# Fitting an antibody to Ribonuclease TUDOR 1

An arginine sits on a loop beside a largely hydrophobic patch of strands. This is our site, on the TNase-like domain of Arabidopsis thaliana Ribonuclease TUDOR 1.

Target sequence: RRIPAVVEYVLSGHRFKLYIPKITCSIAFSFSGVRCPGRGEPYSEEAISVMRRRIMQRDVEIEVETVDRTGTFLGSMWESRTNVATVLLEAGLAKMQTSFGADRIAEAHLLEQAERSAKNQKLKIWEN

Starting antibody Fv: VH: QVQLQESGPGLVKPSETLSLTCTVSGFSIGGYMYHWVRQAPGKGLEWLGVITFLGVTQYNTPFTSRLTISVDTSKNQFSLKLSSVTAADTAVYYCARSDGDEITHWGQGTLVTVSS VL: EIVLTQSPDFQSVTPKEKVTITCRASQSLGSNVHWYQQKPDQSPKLLIKHASTLLSGIPSRFSGSGSGTDFTLTINSLEAEDAATYYCQQVKSLEFTFGQGTKLEIK

Structure prediction before any mutation:
Amino acid sequence: RRIPAVVEYVLSGHRFKLYIPKITCSIAFSFSGVRCPGRGEPYSEEAISVMRRRIMQRDVEIEVETVDRTGTFLGSMWESRTNVATVLLEAGLAKMQTSFGADRIAEAHLLEQAERSAKNQKLKIWEN
Amino acid sequence: QVQLQESGPGLVKPSETLSLTCTVSGFSIGGYMYHWVRQAPGKGLEWLGVITFLGVTQYNTPFTSRLTISVDTSKNQFSLKLSSVTAADTAVYYCARSDGDEITHWGQGTLVTVSS
Amino acid sequence: EIVLTQSPDFQSVTPKEKVTITCRASQSLGSNVHWYQQKPDQSPKLLIKHASTLLSGIPSRFSGSGSGTDFTLTINSLEAEDAATYYCQQVKSLEFTFGQGTKLEIK
């Protein structure tokens, strides 16, 4: 079920701090099954900039799938009905992580399609 | 100052459901994870499960068929239901709060005896 | 499932002596081990997080070490108030587990 949220901070291309108005509390949130380059790796700052431009201070909706041991919620996020992980994947700024999130990821087919498009075009992360 | 307090019946008949509530005071339950841990008399600690304030749960695997943890954010409470109890479920039950993986605040514990 | 085995199960110790408690994991945990103290009729208390980081307010006579599968809690110069049961806990995964406990008594 989708929950309204407001993006407070973009910590990485796939990690955010969100405010949840309904419960008046902030959460740590990460995409389930989608990862951007880590700090200091190529394209890390570009992924952050894209997300800041797209979602910072905007209303978003999230769907929470699980939580990790640090208390970070894992799930999916939409802005203006767009699954924002597709923006990163299509641009070659993120990869799908196939470990244990694929079966529980909302719109997995759409995400795979976006990643495949970036791979075929050899964009950014896929340039070699 | 954060305080957690377990409440519920101290005696439960075999085959029935053990039901406990933890009331959190001194702070809103948002932003933390909430655990149930039990300890049979003279035995060690046994982690049962965790719930977040958004209702996301994780249970200790042997308990997944019998255990339900729930949260009521409007009352600053979370709860435990353990079905089909036997004498082996006799224990002191603790509720606890963690910041990430660090459990730093514990309730006093409440003894629940399973006996006919 | 990650199993933690503590050693010894029980130890009777003279005040001011050094005490060493070990915790052995069935698989590598990195540094993802916590140590708790539980005095009689009390709730557990977190002493050491992530194998070696002492929590604020815990006496410096307590220390932790280890990584991977072998972890050690040390009490340097035991005090009477340290009579308690000590538990290691793995936090590598959200499905936490505890060791069986080590009970310390004062001679």

Numbering is sequential along each chain. Antibody residues are marked heavy-chain or light-chain; all others, including that arginine, Arg69, are the target's. Every structure and outcome here is computed, not measured. Each step mutates the best design so far, called the parent sequence.

## Step 1

Q: Light-chain Lys92 grazes Arg69. Does K92Q improve predicted binding?

A: No, it is neither better nor worse, so the parent sequence stays. Glutamine also grazes Arg69, suggesting that the charge matters little.

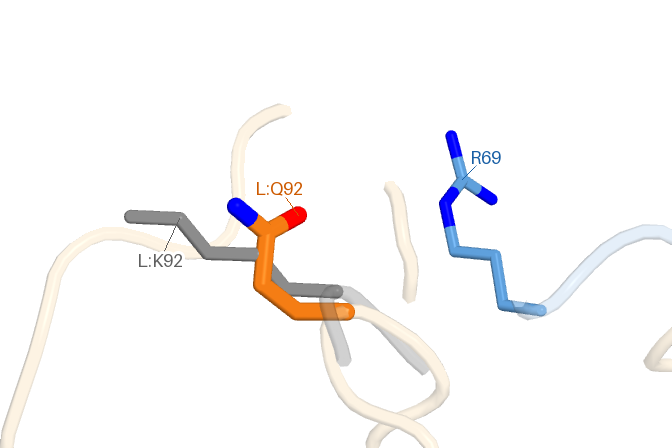
Light-chain K92Q beside Arg69, with the old side chain gray, the new orange and the target blue. Only one of the repeated predictions is pictured each time, with dashes for its possible hydrogen bonds; the text follows the consensus of the predictions, so the two can differ.

## Step 2

Q: Light-chain Val91 brushes Arg69. Which way does predicted affinity move with V91E?

A: Sharply downward. The antibody has no reliable placement. Although glutamate could pair with arginine, burying its charge may cost too much.

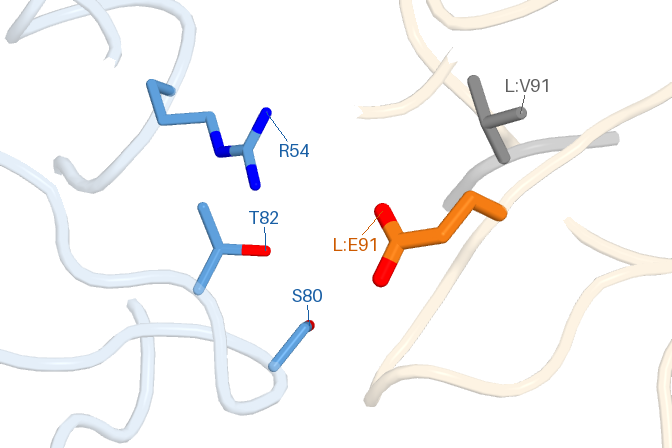
Light-chain V91E with Arg54, Ser80 and Thr82, the old binder overlaid on the new pose.

## Step 3

Q: Heavy-chain Gly30 skims Cys25, heavy-chain Met33 meets Val67 and Gly71, and heavy-chain Leu54 covers Ile23, Ile27 and Phe73. Light-chain Leu94 contacts Val67 and Arg69. Would heavy-chain G30W/M33T/L54F with light-chain L94H leave binding unaffected?

A: No, predicted binding drops steeply. No dependable complex emerges. Reshaping so much hydrophobic surface probably spoils the fit, but no mutation can be singled out.

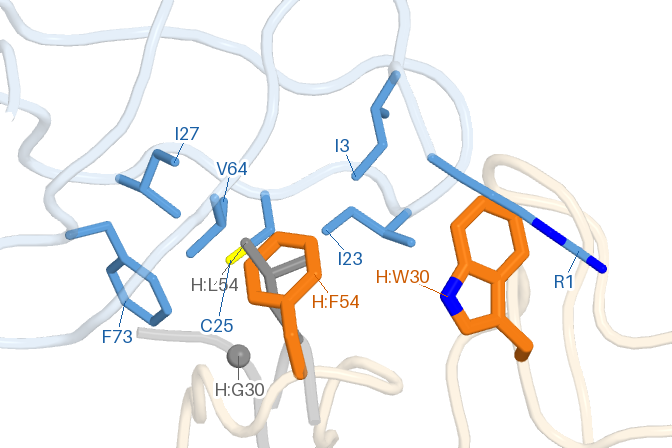
Heavy-chain G30W/L54F near Ile23, Cys25, Ile27 and Phe73.

## Step 4

Q: Light-chain Ser93 just reaches Arg69. What does S93Y do to the interaction?

A: Nothing notable; the modelled interaction holds, and the mutation is dropped. Tyrosine finds no lasting contact, while packing against Arg69 passes from light-chain Leu94 to light-chain Phe96.

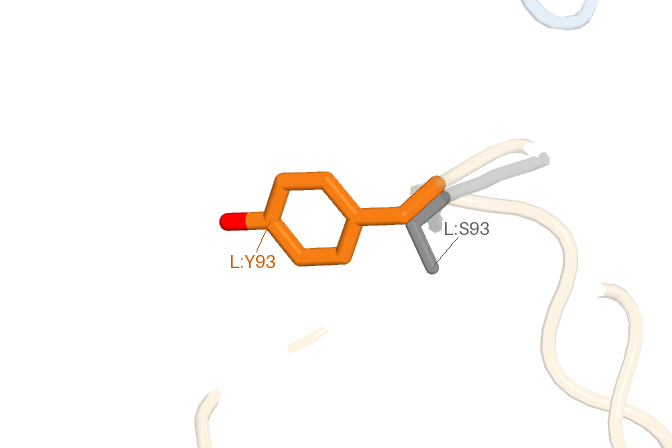
Light-chain S93Y, with no target residue close enough to draw.

## Step 5

Q: Heavy-chain Thr52 rests against Val67 and Phe73; light-chain Asn32 hydrogen-bonds to Arg69. Can you tell me whether heavy-chain T52W with light-chain N32W improves affinity?

A: No, predicted affinity plunges. The docking becomes uncertain, perhaps because one or both tryptophans lack room.

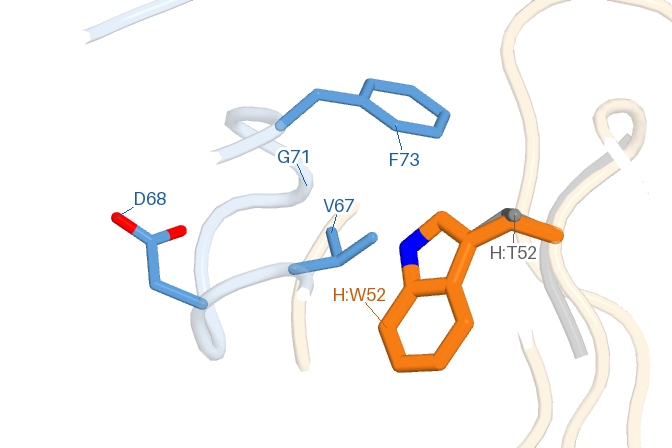
Heavy-chain T52W among Val67, Asp68, Gly71 and Phe73.

## Step 6

Q: Heavy-chain Met33 lies against Val67 and Gly71; heavy-chain Gly100 skirts Arg69, Thr70 and Gly71. Is M33D/G100S an improvement?

A: No, a large predicted regression. The model cannot settle on a complex. Aspartate plausibly suits hydrophobic Val67 poorly, though serine may contribute.

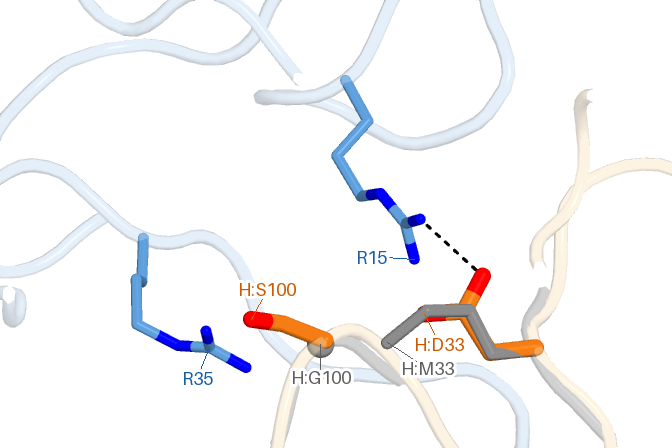
Heavy-chain M33D/G100S with Arg15 and Arg35, the old binder overlaid on the new pose.

## Step 7

Q: Heavy-chain Gly30 lightly touches Cys25, as light-chain Ser93 does Arg69. Where does predicted affinity go with heavy-chain G30I and light-chain S93P?

A: Far downward. No trustworthy contacts remain to explain why. Either mutation could restrict its loop's backbone.

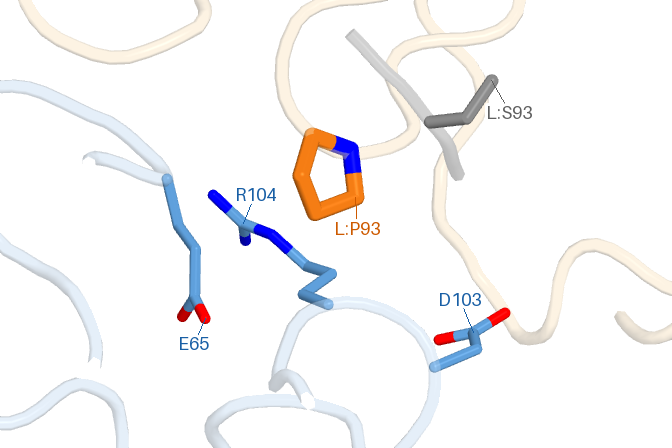
Light-chain S93P with Glu65, Asp103 and Arg104, the old binder overlaid on the new pose.

## Step 8

Q: Heavy-chain Phe53 nestles among Ile23, Cys25, Ile27 and Phe73. Is it true that F53Y leaves binding unaffected?

A: No, predicted binding falls greatly. One added hydroxyl leaves the placement unreliable, suggesting a snug, greasy pocket with little to offer a polar group.

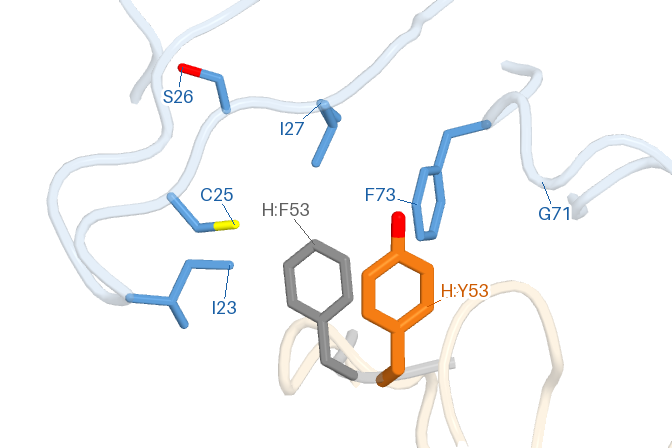
Heavy-chain F53Y with Ile23, Cys25, Ile27 and Phe73.

## Step 9

Q: Heavy-chain Val56 presses against Thr66, Val67 and Phe73. What does V56K do?

A: It greatly loosens the modelled interaction. No convincing arrangement appears; a long, charged lysine probably cannot replace compact hydrophobic packing.

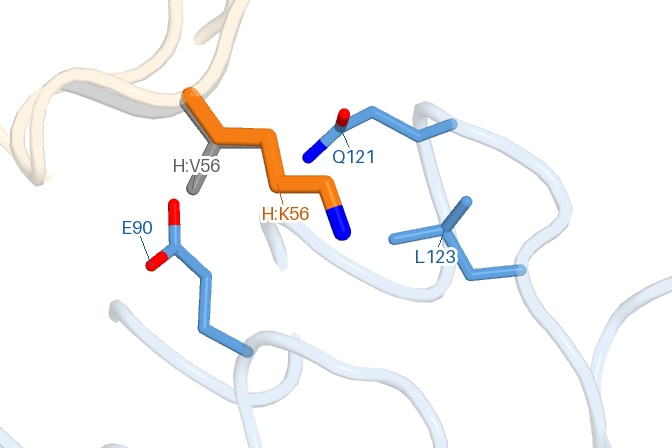
Heavy-chain V56K with Glu90, Gln121 and Leu123, the old binder overlaid on the new pose.

## Step 10

Q: Heavy-chain Ser98 has no stable target contact. Could you say whether S98G improves affinity?

A: No, predicted affinity is steady, and the parent sequence stands. Glycine makes no contact either. Heavy-chain Asp101 loses its backbone hydrogen bond to Arg69, apparently at little cost.

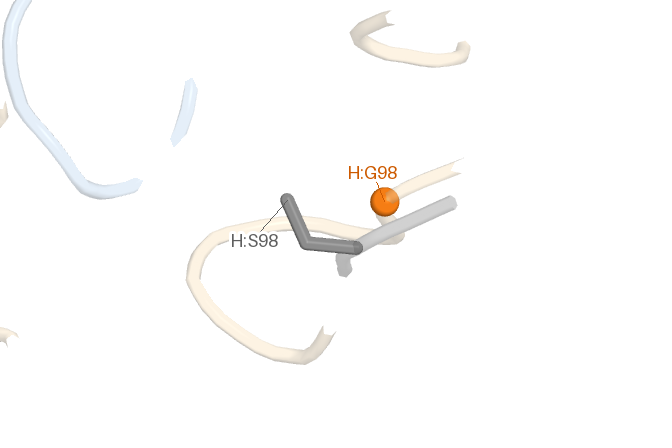
Heavy-chain S98G, with no target residue within drawing range.

## Step 11

Q: Heavy-chain Gly100 borders Arg69, Thr70 and Gly71. Does G100R improve predicted binding?

A: No, it is about the same, so we keep glycine. Arginine packs against Thr70, perhaps offsetting lost hydrogen bonds to Arg69 from light-chain Asn32 and the heavy-chain Asp101 backbone.

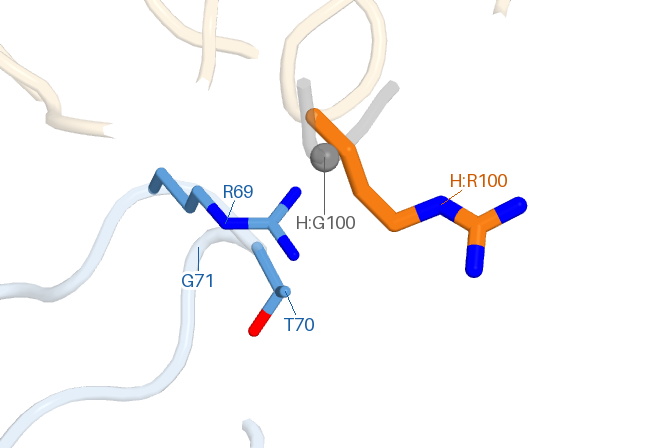
Heavy-chain G100R beside Arg69, Thr70 and Gly71.

## Step 12

Q: Light-chain Ser93 grazes Arg69. Which way does predicted affinity move with S93Q?

A: Upward, giving a new parent sequence. Glutamine itself only brushes Arg69, so the benefit looks indirect. Heavy-chain Gln58 gains hydrogen bonds to Thr66 and the Val67 backbone, and light-chain Phe96 settles against Arg69, although heavy-chain Asp101 loses its backbone bond.

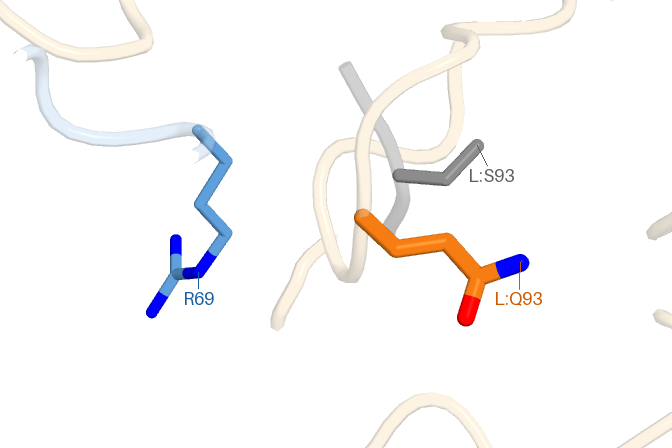
Light-chain S93Q beside Arg69.

## Step 13

Q: Heavy-chain Gly30 skims Cys25. Light-chain Asn32 and the light-chain Lys92 backbone currently hydrogen-bond to Arg69; light-chain Glu95 has no steady contact. Would heavy-chain G30I with light-chain N32Y/K92Q/E95P leave binding unaffected?

A: No, predicted binding rises, and all are carried forward. Isoleucine packs against Cys25, while tyrosine both hydrogen-bonds to Arg69 and lies against it. Glutamine merely grazes Arg69, proline stays clear, and heavy-chain Asp101 regains its backbone bond. The added packing may explain the gain, though no mutation is isolated. Tolerance of isoleucine here casts suspicion on step 7's proline.

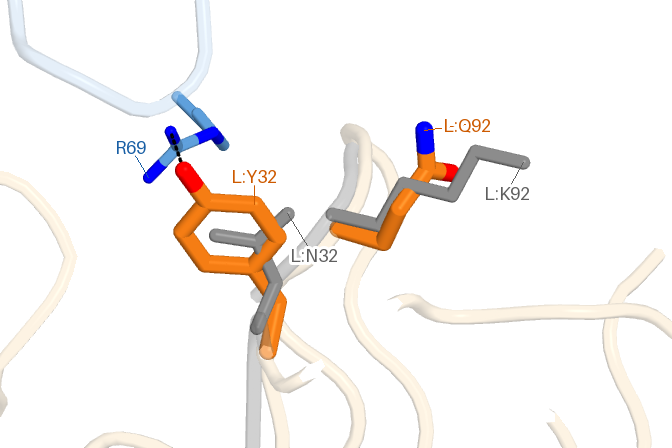
Light-chain N32Y/K92Q around Arg69.

## Step 14

Q: Neither heavy-chain Tyr34 nor heavy-chain Asp99 consistently touches the target. What does Y34H/D99E do?

A: It slightly tightens the predicted interaction, and both join the parent sequence. Neither new residue engages the target. Heavy-chain Leu54 leaves Ile27 and heavy-chain Asp101 loses its backbone bond, so contacts do not explain the gain.

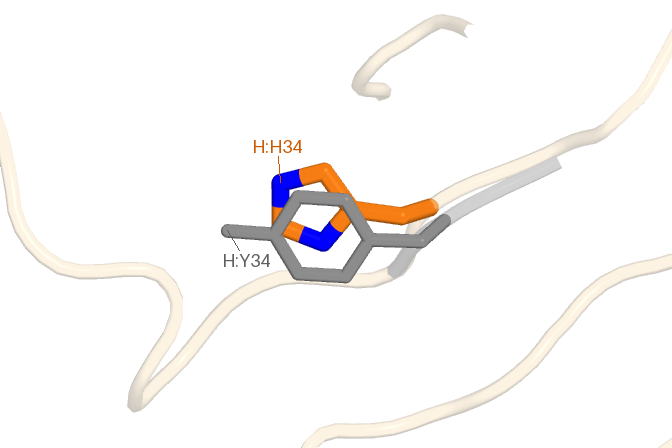
Heavy-chain Y34H, with no target residue near enough to show.

## Step 15

Q: Heavy-chain Tyr32 lacks a steady contact; light-chain Gln93 brushes Arg69. Can you tell me whether heavy-chain Y32D with light-chain Q93Y improves affinity?

A: No, predicted affinity drops. Neither replacement holds the target, and light-chain Leu94 leaves Val67. That loss may outweigh heavy-chain Leu54 recovering Ile23 and Ile27.

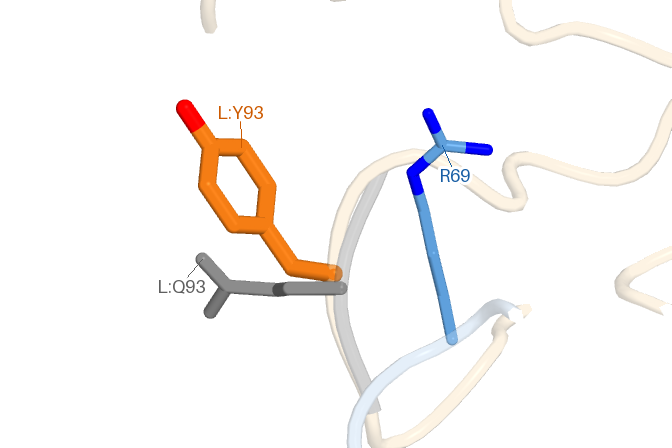
Light-chain Q93Y near Arg69.

## Step 16

Q: Light-chain Tyr32 hydrogen-bonds to and packs against Arg69, which light-chain Gln93 grazes. Heavy-chain Glu99 and light-chain Leu55 lack stable contacts. Is heavy-chain E99N with light-chain Y32N/L55M/Q93P an improvement?

A: No, a predicted regression. Light-chain Asn32 hardly reaches Arg69, and the other replacements make no lasting contact. Val67 loses heavy-chain Met33 and light-chain Leu94. Reduced packing around Val67 and Arg69 is the likely cost.

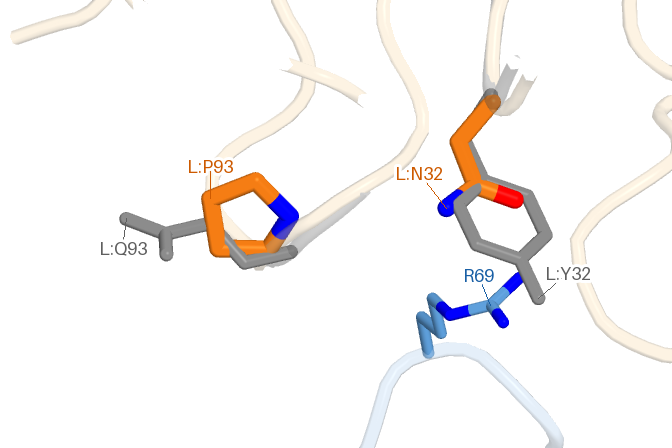
Light-chain Y32N/Q93P beside Arg69.

## Step 17

Q: Heavy-chain Gln58 hydrogen-bonds to Thr66 and the Val67 backbone. Light-chain Phe96 rests against Arg69, which light-chain Val91 and light-chain Gln92 skim. What does heavy-chain Q58L with light-chain V91Y/Q92Y/F96Q do?

A: It greatly loosens the computed interaction. Leucine contacts Val67 without those hydrogen bonds. Arg69 still skims light-chain position 91 and gains a bond to the light-chain Tyr92 backbone, but loses the phenylalanine ring and its salt bridge to heavy-chain Asp101. Light-chain Leu94 also leaves Val67 and Asp68. Together, these losses probably dominate.

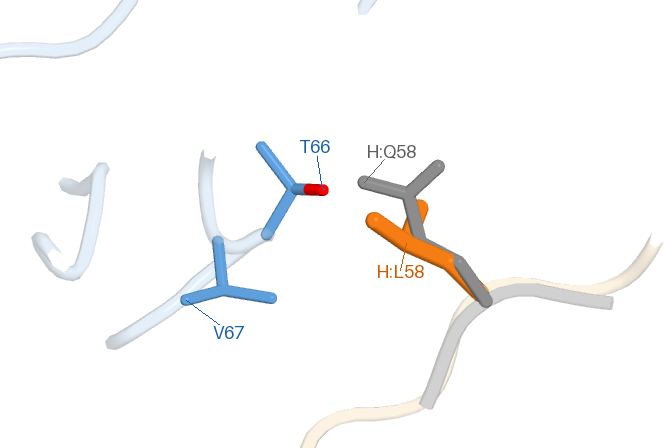
Heavy-chain Q58L beside Thr66 and Val67.

## Step 18

Q: Heavy-chain Leu54 leans on Phe73. Would L54Y leave binding unaffected?

A: No, predicted binding drops sharply. Tyrosine reaches Ile3, Ile23 and Phe73, but heavy-chain Phe53 loses Ile27 and heavy-chain Met33 loses Val67. The larger ring seems to gain contacts at its neighbours' expense.

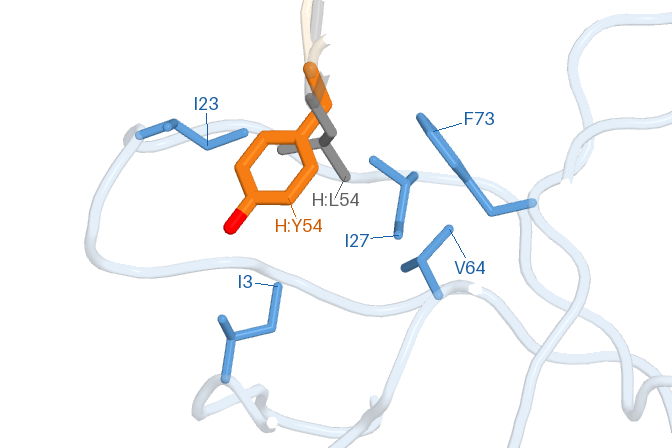
Heavy-chain L54Y among Ile3, Ile23, Ile27, Val64 and Phe73.

## What this target wants

The best design comes from step 14: VH: QVQLQESGPGLVKPSETLSLTCTVSGFSIIGYMHHWVRQAPGKGLEWLGVITFLGVTQYNTPFTSRLTISVDTSKNQFSLKLSSVTAADTAVYYCARSEGDEITHWGQGTLVTVSS VL: EIVLTQSPDFQSVTPKEKVTITCRASQSLGSYVHWYQQKPDQSPKLLIKHASTLLSGIPSRFSGSGSGTDFTLTINSLEAEDAATYYCQQVQQLPFTFGQGTKLEIK

It carries heavy-chain G30I/Y34H/D99E and light-chain N32Y/K92Q/S93Q/E95P, and its predicted binding is far better than at the start.

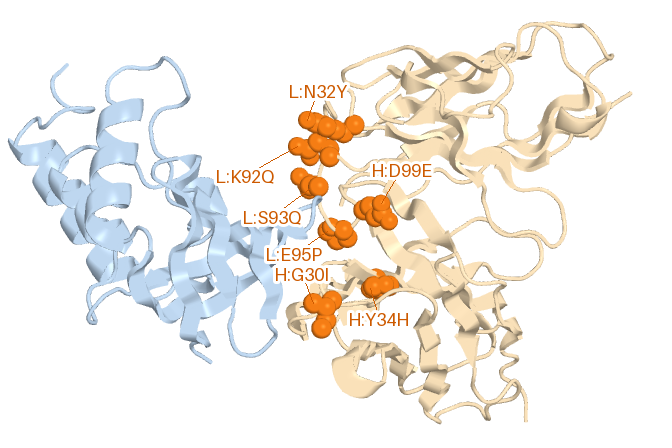
The final complex, with the target pale blue, the binder pale orange and the changed side chains as orange spheres.

On the strands, the predictions favor closely fitted, mostly hydrophobic side chains. Heavy-chain Phe53 sits among Ile23, Cys25, Ile27 and Phe73, with heavy-chain Ile30 at Cys25. The heavy-chain set of Met33, Thr52, Leu54 and Val56 covers the surface around Val67 and Phe73, while heavy-chain Gln58 supplies hydrogen bonds.

Around Arg69, they favor a salt bridge from heavy-chain Asp101 and aromatic or aliphatic packing from the light-chain residues Tyr32, Leu94 and Phe96. Glutamine at light-chain position 93 appears to help indirectly.

They disfavor tyrosine at heavy-chain positions 53 and 54, lysine at heavy-chain 56 and glutamate at light-chain 91. Aspartate at heavy-chain 33, tryptophan at heavy-chain 52 and proline at light-chain 93 also look risky, though each is seen only alongside other mutations.